Researcher: A lone phenylalanine sits among the aliphatic and charged side chains of a largely helical site on our target, the RNA polymerase-binding transcription factor DksA.

The target sequence is: MTAEPNFDEIPAYIPKKGEEFMSAGQLKHFILKLKVWREQLVFEAESTINHIQEDSAPVADINDRATIEEEFALELRTRDRERKLINKIDKTLHLIDMGDYGYCKTCGIEIALNRLEARPTADKCIDCKTVEERKEI

The starting minibinder is: QSFENRPDLTRYDRAFYKAIYLILERLLKYSDEQLKRNRDTVESILKVIYKVLDDKRIREKYEEVKRIINR

Co-folded model of the target and the binder:
């Protein structure tokens, strides 16, 4: 299971009346969320190393130890999936640098702030995401 | 083993590569016969590792494990 990001220290952004979409304040907010999330993922990967190193039990027979080795493999599968999330985070930070963050890749409309708040790496509005998911069925 | 000599790897990738290297080292502590008798379990572990075979140290250990179970 992928660990959920912990944003409890970062309150949701509340725009002022008349505030422009993707203002400097909004962009700073999402940069912080993305960087905090990225650091959490790195910390978790480093904890896998510690877990493996702490298991120093002598190996008498792989069959007797198979559950532990399979648990390490499952943990590695989780970390491998999180590499893709690291890629998405880095791509999203690049979009912010280029001034393109917050707009749907498919139709070009503004992605709702509450969607970005829940999923800072979103690159499609909810309507386009829904169409994409139906095609994949 | 340290992967600090890989400037193309992010900090996350270094941790991931190191974890894989340690798992391969552990597999190679089993006898050849233990690995062969447990081929299906070993193959399941190796399927997770294939994505990082661009590193020579990992590739060498991966290939040694595969050689043993296919002997």
């Amino acid at each position: 299971m992928t660990a959920e990001p912990n944003f409890d220290e970062i309150p949701a952004y509340i725009p002022k009346k008349g505030e422009e979409f993707m203002s400097a304040g909004q962009l700073k907010h999402f940069i912080l969320k993305l960087k905090v999330w990225r650091e959490q993922l790195v910390f978790e990967a480093e904890s896998t190393i510690n877990h493996i190193q702490e298991d120093s039990a002598p190996v008498a027979d792989i069959n007797d130890r198979a559950t532990i080795e399979e648990e390490f493999a499952l943990e590695l599968r989780t970390r491998d999936r999180e590499r893709k999330l690291i890629n998405k985070i880095d791509k999203t930070l690049h979009l912010i640098d280029m001034g393109d963050y917050g707009y749907c890749k498919t139709c070009g409309i503004e992605i709702a702030l509450n969607r970005l708040e829940a999923r800072p790496t979103a690159d499609k509005c909810i309507d386009c995401k829904t169409v994409e998911e139906r095609k994949e069925i | 083993q340290s992967f600090e000599n890989r400037p193309d790897l992010t900090r996350y990738d270094r941790a991931f590569y190191k974890a894989i290297y340690l798992i391969l080292e552990r597999l190679l502590k089993y006898s050849d016969e233990q690995l062969k008798r447990n081929r299906d379990t070993v193959e399941s572990i190796l399927k997770v590792i294939y994505k990082v075979l661009d590193d020579k140290r990992i590739r060498e250990k991966y290939e040694e494990v595969k050689r043993i179970i296919n002997r």

How do they meet?

Modeller: The binder lays its first two helices against the site. Every structure and binding outcome we discuss is computed, not measured.

Researcher: Is the interaction likely to be reinforced by the binder mutations L27M and K51E?

Modeller: No, likely undermined, and no reliable pose emerges. Binder Leu27 in helix 1 only grazes target Ile62, while Lys51 in helix 2 forms a salt bridge with target Asp80. A glutamate there may repel Asp80, though the effects of the two mutations cannot be separated.

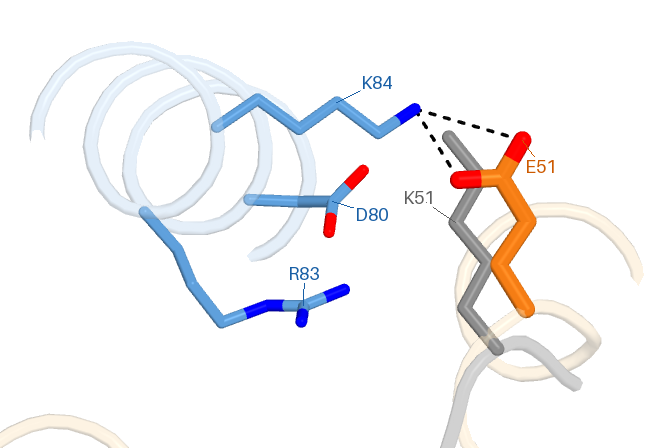
K51E beside target Asp80, Arg83 and Lys84, with the old side chain gray, the new one orange and target residues blue. The close-ups each come from a single predicted structure, whose polar contacts are dashed; the discussion ignores those that don't recur across predictions.

Researcher: Can you tell me whether D13Y improves or worsens binding?

Modeller: It worsens predicted binding, so the starting design remains the current lead. Binder Asp13 in helix 1 pairs with target Arg83. A bulky, uncharged ring may suit that spot poorly, but the variant's placement is too uncertain to tell.

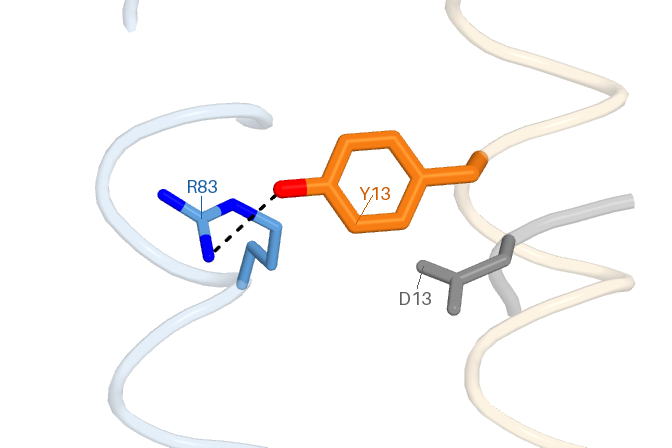
D13Y beside target Arg83.

Researcher: Is it true that I23V would leave binding unaffected?

Modeller: No, binding is predicted to rise, and this becomes the current lead. Binder Ile23 in helix 1 rests against target Ile52, Phe72 and Leu76. Valine gives up Phe72, while binder Ile45 gains contact with target Ala73. The smaller side chain may let helix 2 settle closer.

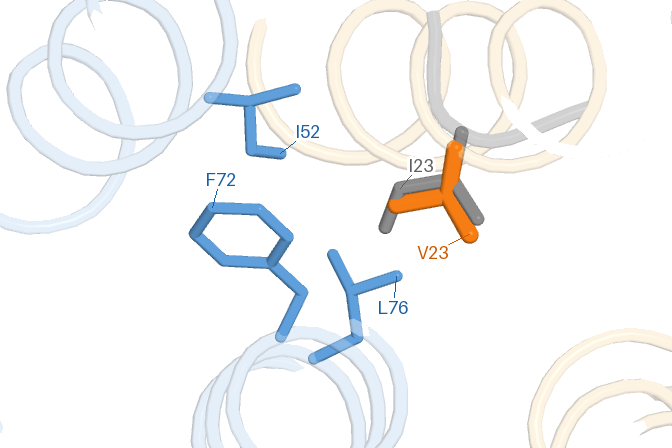
I23V among target Ile52, Phe72 and Leu76.

Researcher: Does A15S bring about stronger binding than the current lead's?

Modeller: No, modelled binding weakens. Binder Ala15 in helix 1 sits against target Ala45 and Glu46, whereas serine merely brushes Ile49 and Gln53. Binder Tyr30 also loses its hydrogen bond to target Glu69. Serine is more polar and less helix-friendly, which may disturb the fit.

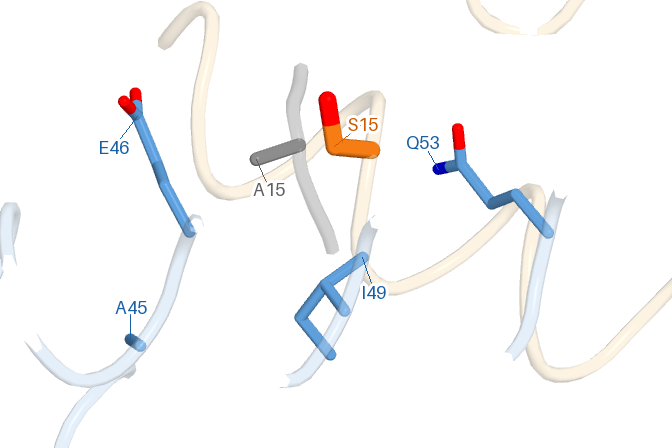
A15S with target Ala45, Glu46, Ile49 and Gln53.

Researcher: Is Y12W likely to reinforce the interaction?

Modeller: No, it likely undermines it severely. Binder Tyr12 in helix 1 nestles among target Leu41, Val42, Ala45, Arg79, Glu82, Arg83 and Ile86, hydrogen bonding to the Arg79 backbone. Tryptophan keeps most of those neighbours, but loses Glu82 and bonds to the Leu41 backbone instead. The pocket seems matched to tyrosine's shape and hydroxyl.

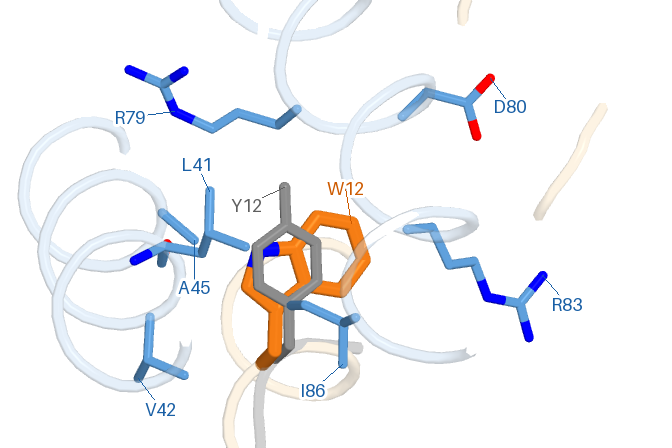
Y12W amid target residues including Leu41, Arg79, Arg83 and Ile86.

Researcher: Do Y30H and V48W together improve or worsen binding?

Modeller: They worsen it in the prediction. Binder Tyr30, in a loop, touches target Asp61 and Ile62 and hydrogen bonds to Glu69; the shorter histidine keeps only Ile62. In helix 2, replacing binder Val48 with tryptophan trades target Ala73 for Asp80. Lost reach, added bulk or both could be responsible.

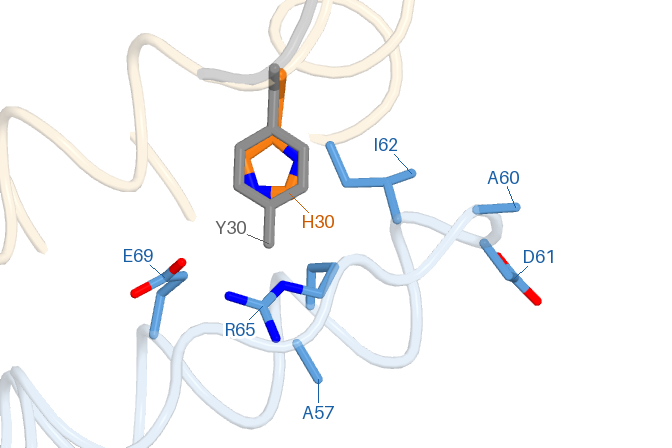
Y30H near target residues including Asp61, Ile62 and Glu69.

Researcher: Would F16W leave binding unaffected?

Modeller: No, predicted binding drops sharply. Binder Phe16 in helix 1 lies against target Leu76, Arg79, Asp80 and Arg83, where even the charged residues offer carbon stems for packing. Tryptophan yields no dependable pose, perhaps because its larger ring does not fit.

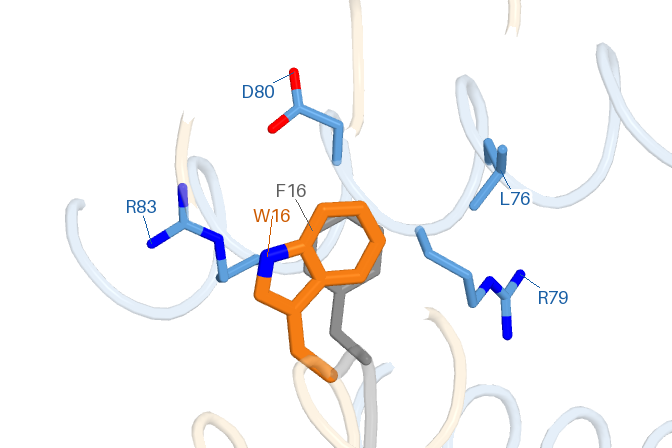
F16W with target Leu76, Arg79, Asp80 and Arg83.

Researcher: Does R11N with Y30W give stronger binding than the current lead?

Modeller: No, binding is expected to weaken. Binder Arg11 in helix 1 forms salt bridges with target Glu39 and Glu46, while asparagine finds no lasting partner. Binder Trp30 meets target Ile62, Arg65 and Ala66 without tyrosine's bond to Glu69. The pose shifts too, drawing binder Tyr12 off target Leu41, Val42 and Arg79, which may contribute to the loss.

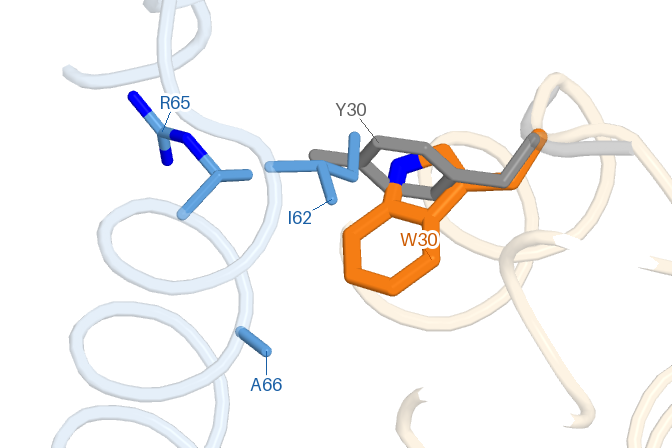
Y30W near target Ile62, Arg65 and Ala66, with the old binder laid onto the new pose.

Researcher: Is the interaction likely to be reinforced by Y12R?

Modeller: No, likely greatly undermined, and the binder cannot be placed with confidence. Arginine removes the ring from the pocket and would bring positive charge near target Arg79 and Arg83, so lost packing and repulsion are plausible causes.

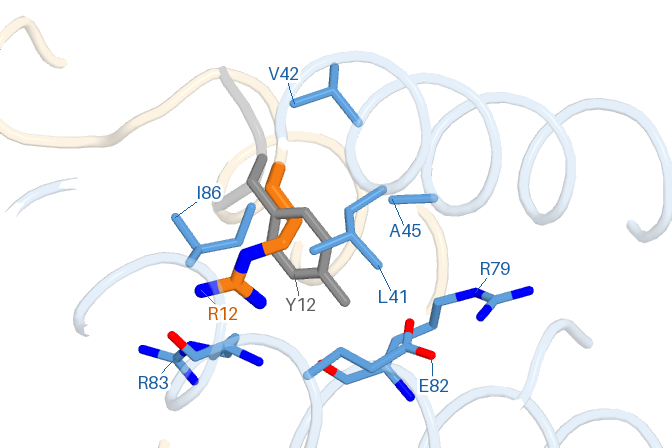
Y12R laid onto the earlier design's pose, among target residues including Leu41, Arg79, Glu82 and Arg83.

Researcher: Does V48I improve or worsen binding?

Modeller: Neither; it looks neutral in the prediction, so binder Val48 stays. Both side chains contact target Ala73, Leu76 and Arg77, while binder Tyr30 exchanges target Ile62 for Arg65. The extra carbon apparently fits without adding anything useful.

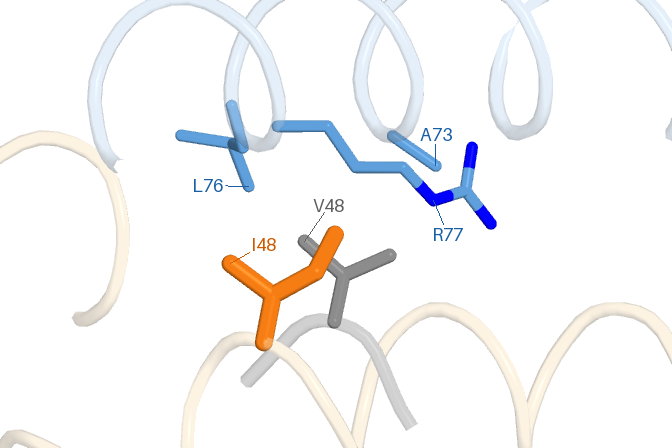
V48I against target Ala73, Leu76 and Arg77.

Researcher: Is it true that D13E would leave binding unaffected?

Modeller: Yes, essentially unaffected as modelled, and binder Asp13 stays. Glutamate still leans on target Arg83 but forms no salt bridge. That bridge therefore seems dispensable, and the earlier result with tyrosine may reflect its bulk or the loss of nearby negative charge.

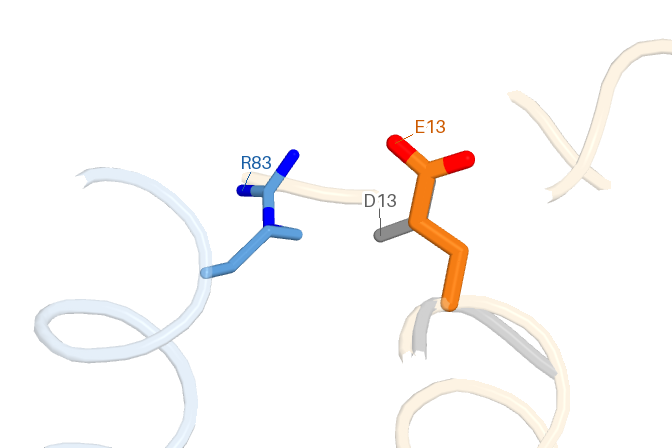
D13E beside target Arg83.

Researcher: Does A19I bring about stronger binding than the current lead's?

Modeller: Yes, stronger binding is predicted, and A19I is carried forward with I23V. Binder Ala19 in helix 1 hardly reaches the target, whereas isoleucine packs against target Ala45, Thr48, Ile49 and Arg79. Binder Val23 also picks up target Phe72. Filling that gap seems to outweigh losses elsewhere, including binder Arg26's salt bridge to target Glu69.

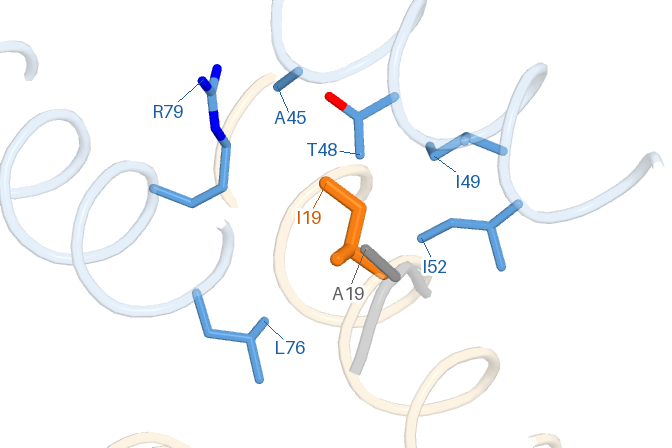
A19I among target Ala45, Thr48, Ile49, Ile52, Leu76 and Arg79.

Researcher: Are R11D and K56E likely to reinforce the interaction?

Modeller: Yes, it is likely reinforced, and both join the current lead. Binder Asp11 pairs with target Arg38 in place of arginine's bridges to Glu39 and Glu46, and still touches Val42. Binder Leu27 gains target Phe72, and binder Tyr30 and Asn38 gain target Ile68. Binder position 56, in helix 3, has no stable target contact before or after. The new salt bridge is a tempting explanation, but this round does not isolate it.

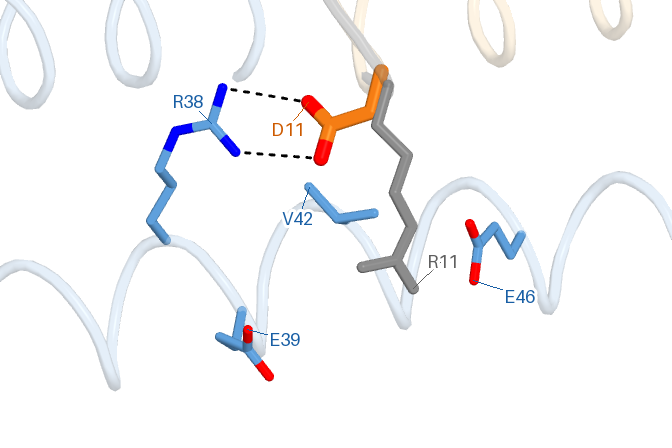
R11D with target Arg38, Glu39, Val42 and Glu46.

Researcher: Can you tell me whether T10Y with I19M improves or worsens binding?

Modeller: It worsens computed binding considerably. Binder Thr10, in a loop, skims target Arg38, and tyrosine holds no contact there. Binder Met19 keeps target Thr48 and Arg79 but swaps Ala45 and Ile49 for Ile52 and Leu76. Flexible methionine may fill the gap less well than branched isoleucine, though the contacts hardly explain so large a drop.

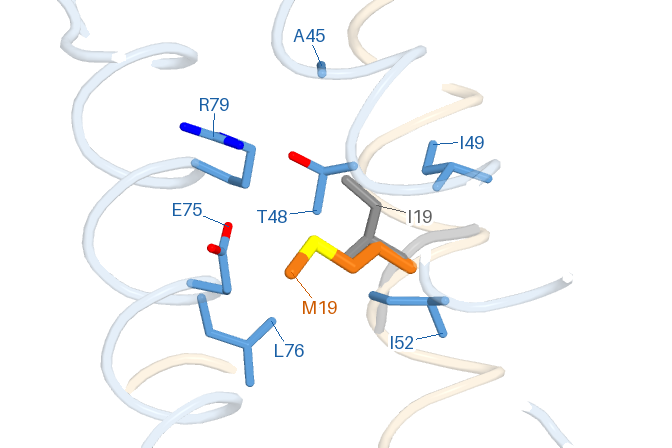
I19M among target residues including Ala45, Ile49, Ile52 and Leu76.

Researcher: Would Y12V with R26N leave binding unaffected?

Modeller: No, binding is predicted to fall steeply. Of tyrosine's partners, binder Val12 retains only target Ile86. Further along helix 1, binder Asn26 keeps target Phe72 but loses arginine's packing and backbone hydrogen bond with Asp55. The salt bridges from binder Asp11 and Lys51 also disappear. Both replacements may simply be too short.

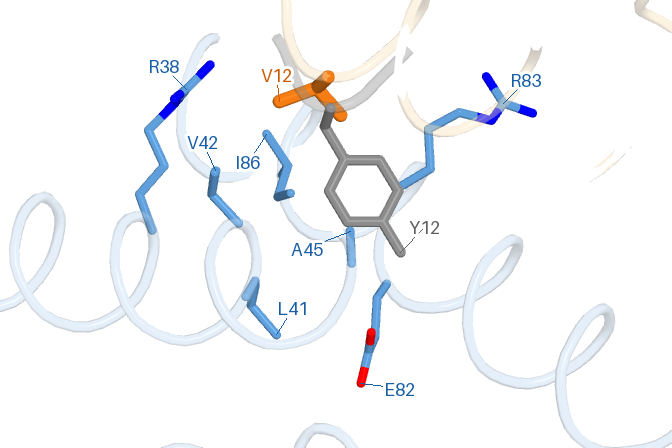
Y12V amid target residues including Leu41, Glu82, Arg83 and Ile86.

Researcher: Do D11R and N38H bring stronger binding than the current lead's?

Modeller: No, modelled binding weakens. Binder Arg11 regains target Glu39 and Glu46 at the expense of Arg38. In helix 2, binder His38 meets target Glu69 instead of Arg65 and Ile68, and neighbouring binder Arg37 loses its salt bridge to target Asp64. This fits a preference for aspartate at position 11, but the histidine could equally be responsible.

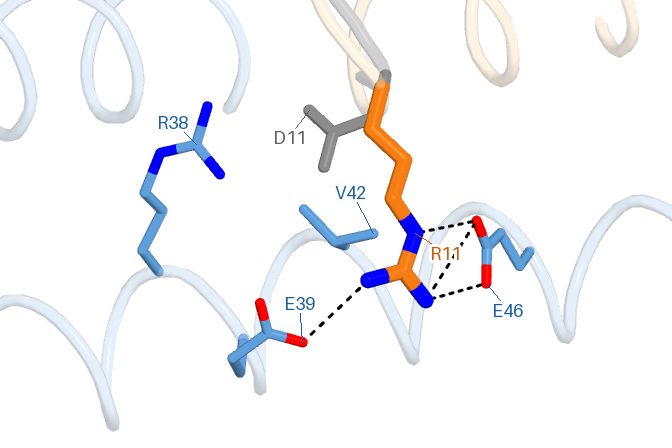
D11R with target Arg38, Glu39, Val42 and Glu46.

Researcher: Is the interaction likely to be reinforced by Y12M and I20L?

Modeller: No, likely heavily undermined. Binder Met12 stays in the pocket but loses target Leu41 and tyrosine's hydrogen bonds to Glu82 and the Arg79 backbone. Binder Leu20 in helix 1 packs against target Leu76, which isoleucine only grazes. Earlier rounds make the missing tyrosine the likelier cause, without excluding the leucine.

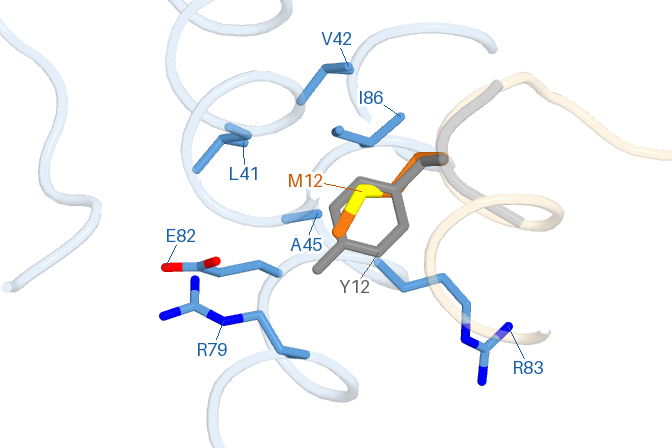
Y12M amid target residues including Leu41, Arg79, Glu82 and Ile86.

Researcher: Which design comes out best overall?

Modeller: The one carrying I23V, A19I, R11D and K56E. It is predicted to bind far better than the start, and its interface is modelled with confidence.

Its sequence is: QSFENRPDLTDYDRAFYKIIYLVLERLLKYSDEQLKRNRDTVESILKVIYKVLDDERIREKYEEVKRIINR

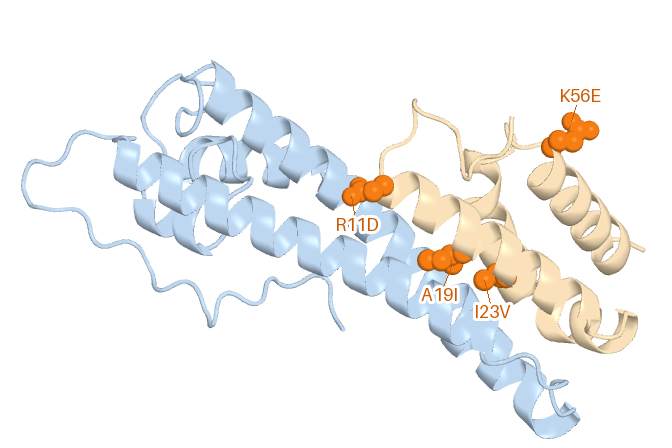
The whole final complex, with the target pale blue, the binder pale orange and side chains that differ from the start as orange spheres.

Researcher: What does this target want from a binder?

Modeller: The predictions favor closely fitted side chains along helix 1. Binder Tyr12 supplies a ring and a hydroxyl to the pocket between target Leu41 and Glu82, and binder Phe16 covers target Arg79, Asp80 and Arg83. Around them, the preference is for small alanine at binder position 15, space-filling isoleucine at 19, and compact valine at 23, facing target Phe72 and Leu76. In helix 2, valine or isoleucine serves at 48.

Polar partners surround that core in the favored design: binder Asp11 pairs with target Arg38, binder Arg37 with target Asp64, and binder Lys51 with target Asp80, while binder Arg26 reaches the backbone of target Asp55. Binder Tyr30 and Asn38 lie against target Ile68. No single mutation isolates the worth of any of these. Either acidic residue is tolerated at binder position 13.

The predictions argue most strongly against replacing binder Tyr12 or enlarging Phe16 to tryptophan, and also against tyrosine at 13 and serine at 15. More tentatively, since they appear only in paired mutations, they disfavor methionine at 19, histidine or tryptophan at 30, and a negative charge at 51 facing target Asp80.